The target is a conserved phage C-terminal domain-containing protein from Streptococcus, possibly just one domain of it.

Target sequence: NTVLELEKVQTNKIDINDTDNNNIKSICQEVITYLNQVTKKNFNKNTASHHKYIKARLKEGYELKDFKHVVNVMAATWMGTDYERYLQPQTLFGNKFDSYLNRSIPKNIRSFASAVDERLGF

Starting binder: MSKEEELEEAKLFLRFLKNYAVLASPKKYKYKKEAKKLGDNSEEIQEKLKKIQELIDELERLIKKTEKKIAKLEKELQ

A model of the two together, with the target as the first chain:
Amino acid sequence: NTVLELEKVQTNKIDINDTDNNNIKSICQEVITYLNQVTKKNFNKNTASHHKYIKARLKEGYELKDFKHVVNVMAATWMGTDYERYLQPQTLFGNKFDSYLNRSIPKNIRSFASAVDERLGF
Amino acid sequence: MSKEEELEEAKLFLRFLKNYAVLASPKKYKYKKEAKKLGDNSEEIQEKLKKIQELIDELERLIKKTEKKIAKLEKELQ
Repeated sequence: NTVLELEKVQTNKIDINDTDNNNIKSICQEVITYLNQVTKKNFNKNTASHHKYIKARLKEGYELKDFKHVVNVMAATWMGTDYERYLQPQTLFGNKFDSYLNRSIPKNIRSFASAVDERLGF
Repeated sequence: MSKEEELEEAKLFLRFLKNYAVLASPKKYKYKKEAKKLGDNSEEIQEKLKKIQELIDELERLIKKTEKKIAKLEKELQ
């Protein structure tokens, strides 16, 4: 009916660009939150400089699961060592991101990690 | 594989296990809050609670087993 059609016009103000920006921001926030959970640090999930590195990798085609993998592997490698201080967004998600993403770990550990990731929803 | 290599692999595995245990606890808490919000009739959230608890139990078992393996290997390498 015509009355319902007029009401529908008022609901379509959200555009695609705003939705894409919210999705990117949400991914960045989730990556920082994940890093904090694994490393027990407290990086601000809304800091533009932290998001900058993650956005750059997203533009290159990497996905949320890749960031979580880098955090998992590098936290496992560096926590409890002098290198623990390098578990930060600039280091992990900067220009060495692909190197960390492809870091070799024993096959049985990689298989286990993949199974647990699936059970946790990745 | 040498005993030294086996020890280093076990230590790395232990770190993965502990990291996953840290990640699993907040998921359990989130599912508990969701279950209170939805009530006891939600079969979907009760299944998520069961599965996350099974994962936590398995991680704890593997941590204990791996710690024992590390201790044994360290003693053998003295």

Every structure and binding outcome described here comes from computational prediction, not measurement.

The first mutant combines F13D and E58D. F13, in the binder's first helix, packs against target I109 and F112, while E58, in its second helix, forms a salt bridge with target R119. Following these mutations, the binder is predicted to bind far more weakly than the starting design, which remains the current lead. No reliable complex emerges. A charge on the hydrophobic patch and a shorter reach toward R119 could both contribute.

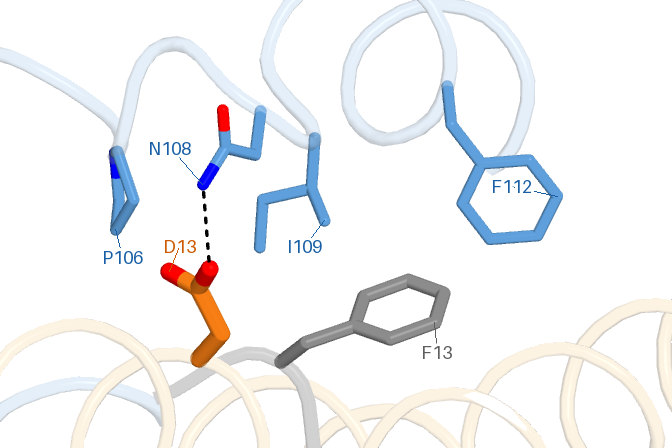
F13D near target P106, N108, I109 and F112, with the old side chain gray, the new one orange and target residues blue. Here and below, any dashes link polar atoms that lie close in one sampled model; the description keeps to bonds found in a majority of the models.

Y20L and L23M change the first helix. Binder Y20 rests on target A113, V116, D117 and L120 and hydrogen-bonds to D117 and the A113 backbone; binder L23 touches target Y34 and V38. With this pair, the binder is expected to bind much less tightly, and its placement becomes uncertain. Leucine lacks tyrosine's ring and hydroxyl, a plausible cause, though L23M may share the blame.

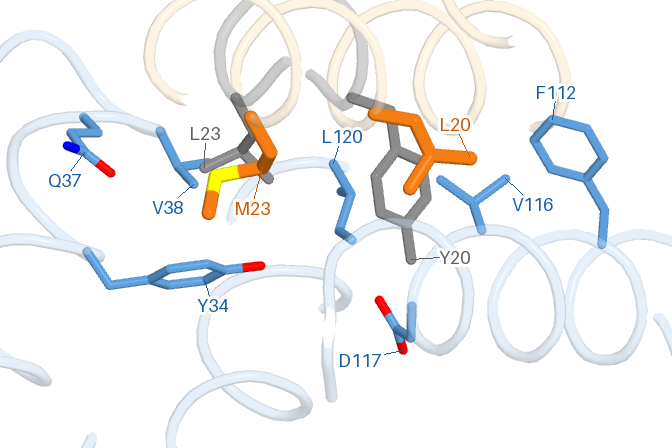
Y20L and L23M laid onto the earlier pose, with target Y34, V38, V116, D117 and L120.

F16I is paired with L62A. F16, in the first helix, contacts target N72, V73, A76, I109 and A113, and L62, in the second, contacts target F112. The predicted outcome for engagement of the target is a loss. I16 only grazes N72, A76, I105 and I109, A62 has no lasting contact, and binder L12 loses target I109. Branched isoleucine may fit poorly, or alanine may be too short; this mutant cannot separate the two.

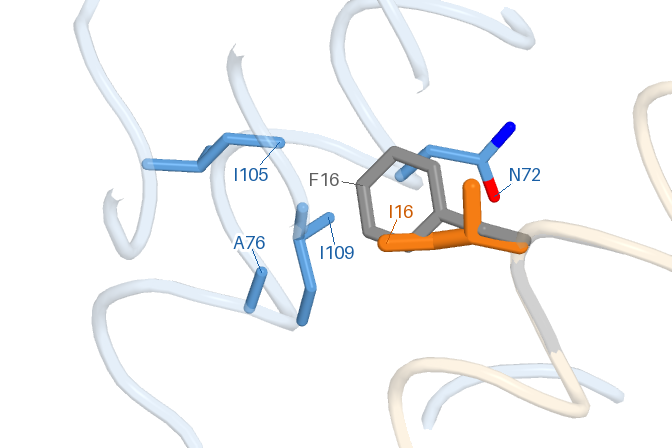
F16I with the old binder laid onto the new pose, beside target N72, A76, I105 and I109.

L12F and N19I both lie in the first helix, where L12 touches target A76 and I109, and N19 touches target V38. Together they improve predicted binding, and this mutant becomes the current lead. F12 adds target I105 to its contacts, while I19 adds N72, A75 and A76. A larger ring and a nonpolar replacement for an amide probably cover more hydrophobic surface, though neither can be credited separately here.

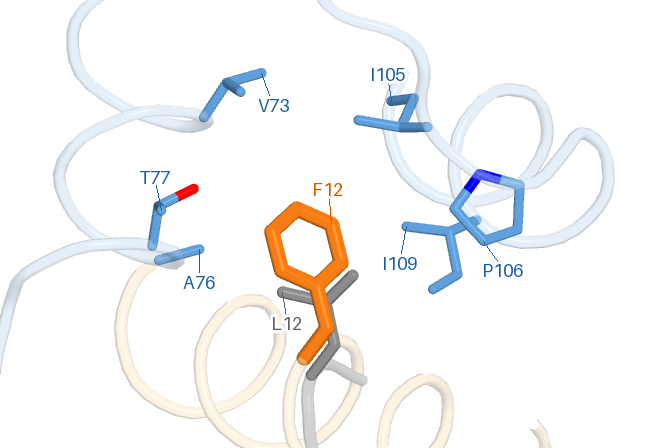
L12F among target V73, A76, T77, I105, P106 and I109.

F12E replaces the binder ring that now lies against target A76, I105 and I109. The modelled complex is likely far looser than with the current lead, and has no well-defined arrangement. Burying a carboxylate among these nonpolar side chains would probably cost it water without supplying a charged partner.

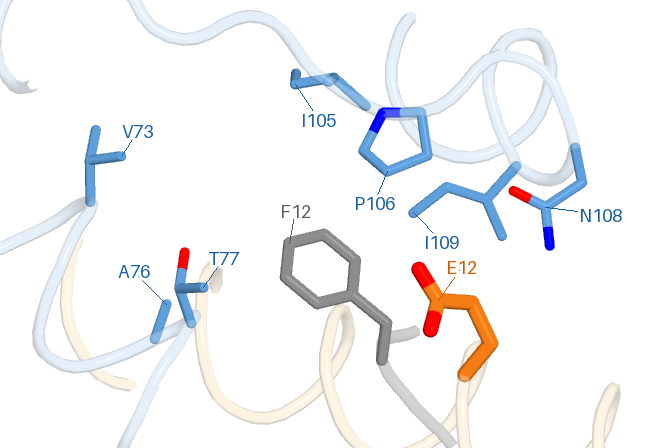
F12E with target A76, I105, I109 and their neighbors.

K68A shortens a second-helix lysine that has no persistent contact with the target. The predicted interaction is essentially undisturbed, so the current lead keeps K68. Alanine makes no lasting contact either, suggesting that this position contributes little.

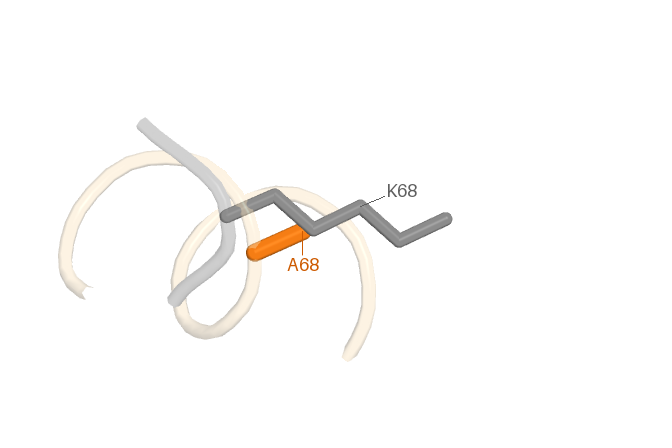
K68A, with no target residue close enough to draw.

F13N puts a small amide in place of the binder ring touching target I109 and F112. Following this mutation, the binder is predicted to bind more weakly. N13 keeps I109 but loses F112, and nearby, binder L17 gains contact with I109 while binder F12 loses it. The patch appears to favor a large hydrophobic residue, consistent with the mutant containing F13D.

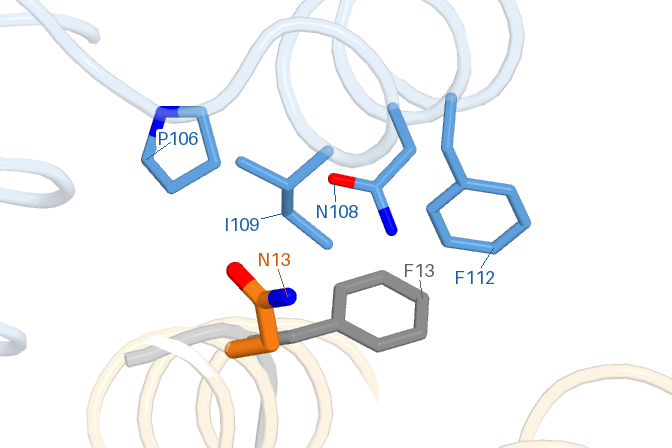
F13N beside target P106, N108, I109 and F112.

F16M replaces the binder ring set against target N72, V73, A76, I109 and A113. With methionine, the binder is expected to bind more tightly, and the current lead now carries L12F, N19I and F16M. M16 touches only N72 and A76, so the contacts do not explain the gain. A flexible, unbranched chain may settle here more easily than phenylalanine or isoleucine.

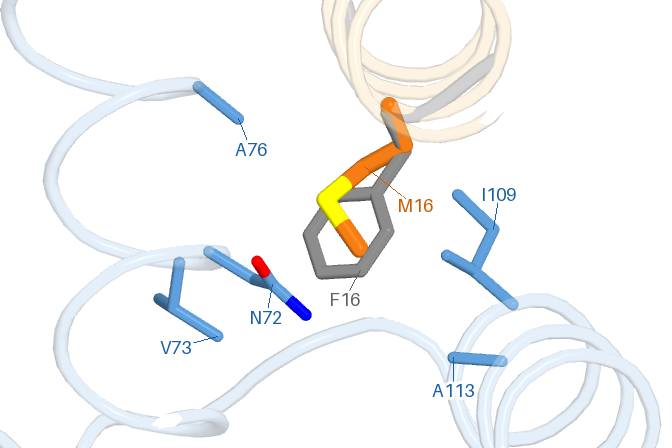
F16M among target N72, V73, A76, I109 and A113.

L59R changes a second-helix leucine that only brushes target F112 in the current lead. The predicted outcome for target engagement is a large loss, with no dependable binding pose. So light a contact hardly accounts for this. A long, charged arginine may disrupt packing between the binder's helices or crowd the interface.

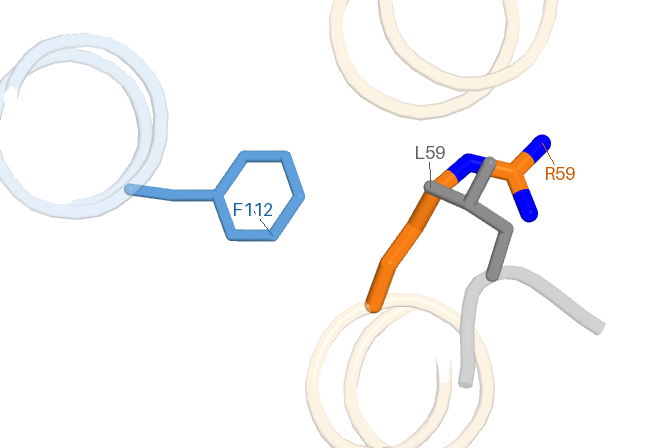
L59R next to target F112.

S25N, in the first helix, and D40N, in the binder's loop, alter residues with no stable target contact. The pair has no appreciable effect on predicted binding and is not kept. Neither asparagine engages the target, so these polar exchanges probably matter little to the interface.

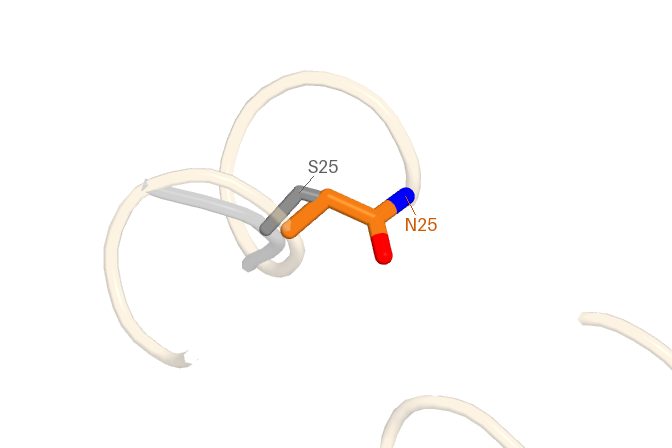
S25N, with no target residue within drawing range.

E9V and K32E are both in the first helix. E9 rests against target P106, while K32 has no regular target contact. The modelled complex is likely no different in strength from that of the current lead, which stands. V9 still touches P106 and E32 stays uninvolved, suggesting that the proline contact needs no charge.

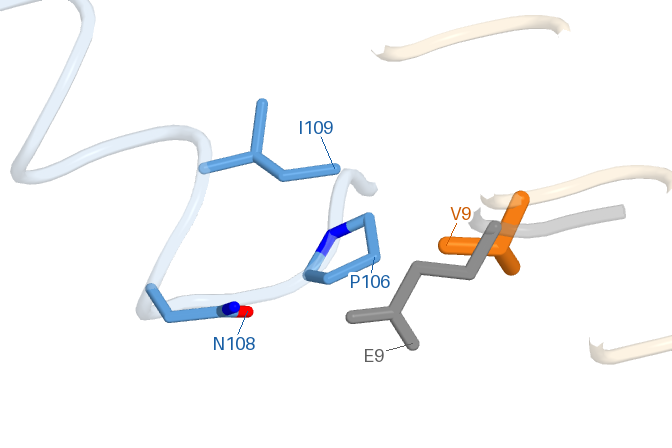
E9V near target P106, N108 and I109.

N41K, in the loop, and L49I, in the second helix, change binder residues that do not consistently touch the target. These mutations leave the predicted interaction about the same and are not adopted. Neither new side chain finds a target partner, which probably explains the tolerance.

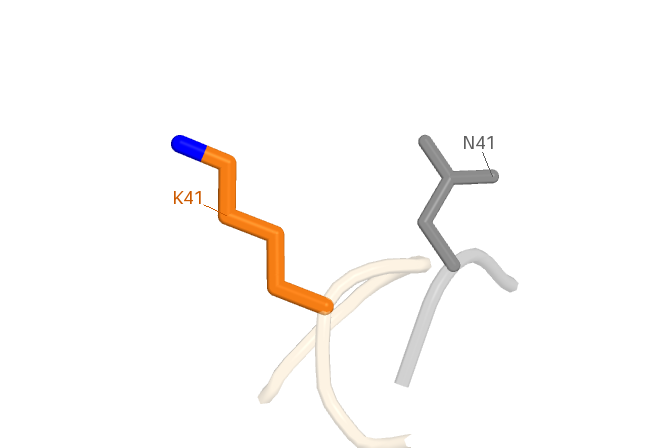
N41K, with no target residue near enough to show.

E9V is next combined with S25N; binder E9 touches target P106, and S25 has no sustained contact. Following these mutations, the binder is predicted to bind about as strongly as before, and the current lead is unchanged. Valine again maintains the P106 contact, apparently an adequate substitute, while N25 adds none.

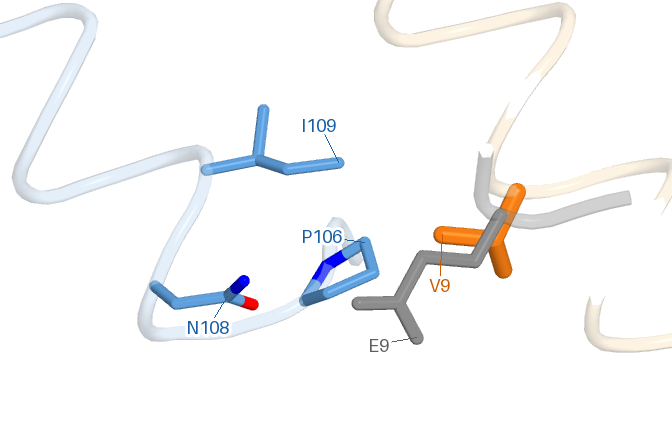
E9V alongside target P106, N108 and I109.

F12L comes with I45L. Binder F12 contacts target A76, I105 and I109, whereas I45, in the second helix, has no lasting target contact. With both mutations, the binder is expected to bind less tightly. L12 reaches the same three residues and L45 remains uninvolved, so any difference may lie in how fully position 12 fills its site.

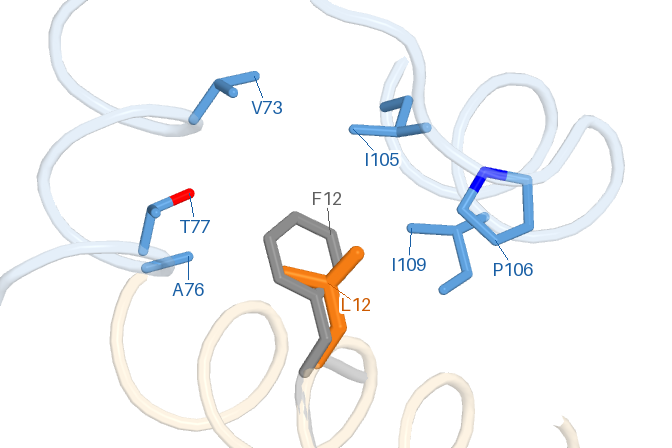
F12L with target A76, I105, I109 and surrounding residues.

F12L is then made alone, again replacing the binder ring on target A76, I105 and I109. The predicted outcome for engagement is a loss, showing that I45L is not needed for the decline. Leucine retains all three partners, but phenylalanine's broader face probably packs against them better. This supports a contribution from L12F to the earlier gain.

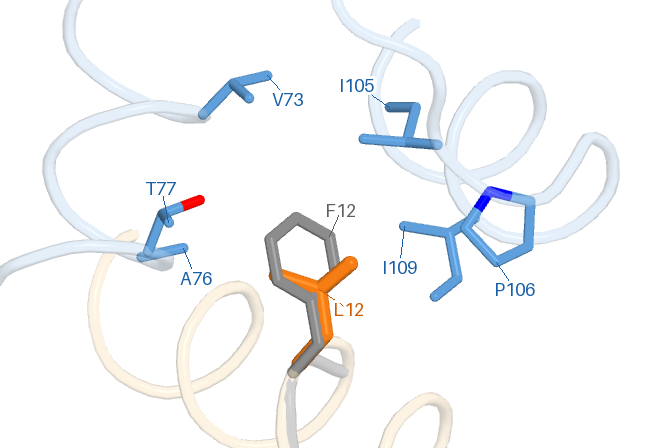
F12L among target V73, A76, T77, I105, P106 and I109.

Y20A is paired with L23M. Binder Y20 hydrogen-bonds to target A113 and D117 and packs along V116 and L120, while binder L23 meets target Y34 and V38. The pair greatly weakens predicted binding and leaves no trustworthy pose. Losing tyrosine's packing and hydrogen bonds would explain both mutants at position 20, but both also carry L23M, so the cause remains unresolved.

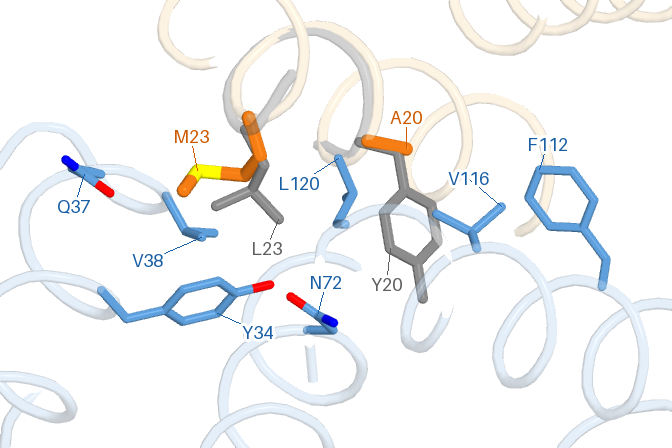
L23M and Y20A with target Y34, Q37, V38, N72, F112, V116 and L120.

D57N and L62K sit in the second helix, where D57 has no steady partner on the target and L62 touches target F112. The modelled complex is likely about as tight as with the current lead, and neither mutation is retained. N57 stays uninvolved, while K62 still contacts F112. Lysine's hydrocarbon stem can probably stand in for leucine, as alanine could not.

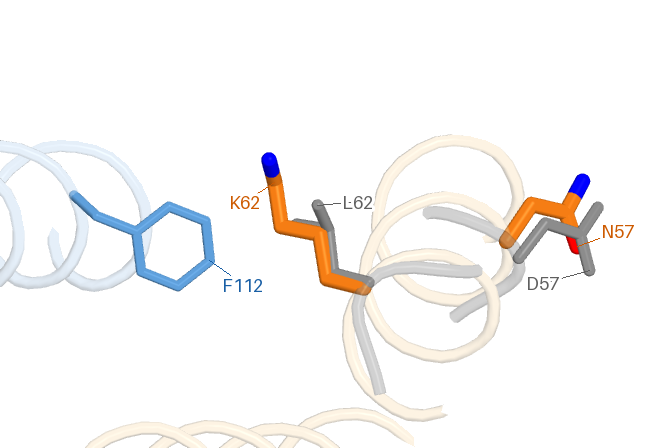
L62K and D57N, shown with target F112.

E9S and F12Y alter binder residues touching target P106 and target A76, I105 and I109, respectively. Due to these mutations, the predicted interaction is undermined. S9 only skims P106 and I109, while Y12 keeps phenylalanine's partners and adds T77. Serine may be too small, or tyrosine's hydroxyl may suit this nonpolar site poorly; their effects are not separated.

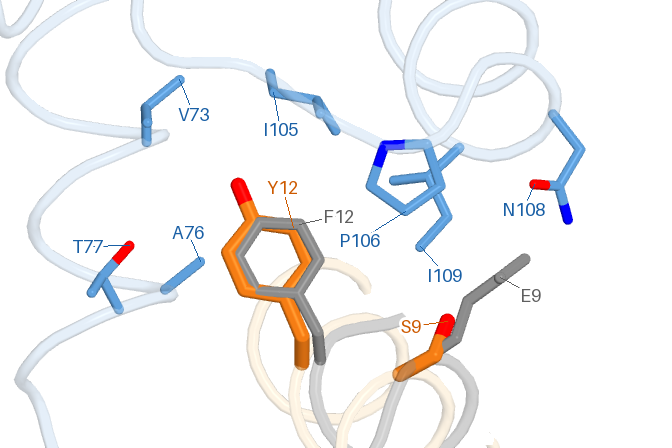
F12Y and E9S with target A76, T77, I105, P106, I109 and nearby residues.

The best design overall carries L12F, F16M and N19I. It has a confidently modelled interface and is predicted to bind far better than the starting design.

Final binder: MSKEEELEEAKFFLRMLKIYAVLASPKKYKYKKEAKKLGDNSEEIQEKLKKIQELIDELERLIKKTEKKIAKLEKELQ

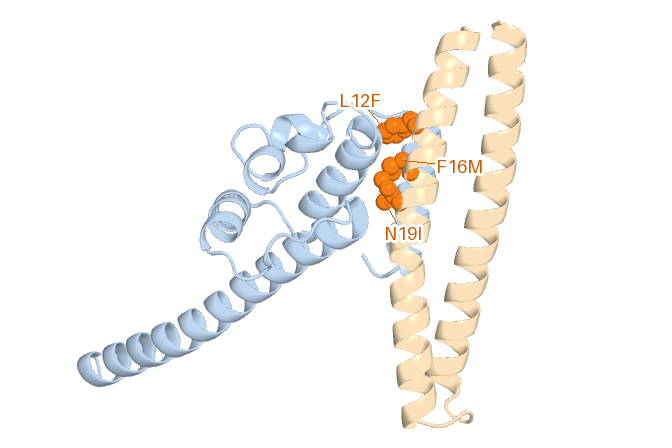
The final complex, with the target pale blue, the binder pale orange and side chains that differ from the start as orange spheres.

For this target, the predictions favor a largely hydrophobic face on the binder's first helix. Phenylalanine is preferred at position 12, against target A76, I105 and I109, and at 13, against target I109 and F112. Flexible methionine suits position 16, beside target N72 and A76. Isoleucine at 19 covers target V38, N72, A75 and A76, although it is never tested alone. Binder Y20, with its hydrogen bonds to target A113 and D117, is best kept together with L23 on target Y34 and V38.

On the second helix, the predictions favor keeping L59, a side chain at 62 long enough to reach target F112, and, less certainly, E58 opposite target R119. Binder position 9 accepts glutamate or valine, and the tested changes away from the interface make little difference. The main things to avoid are charge at 12 or 59, small polar residues at 13, shrinking F12 to leucine, and replacing Y20 and L23 together.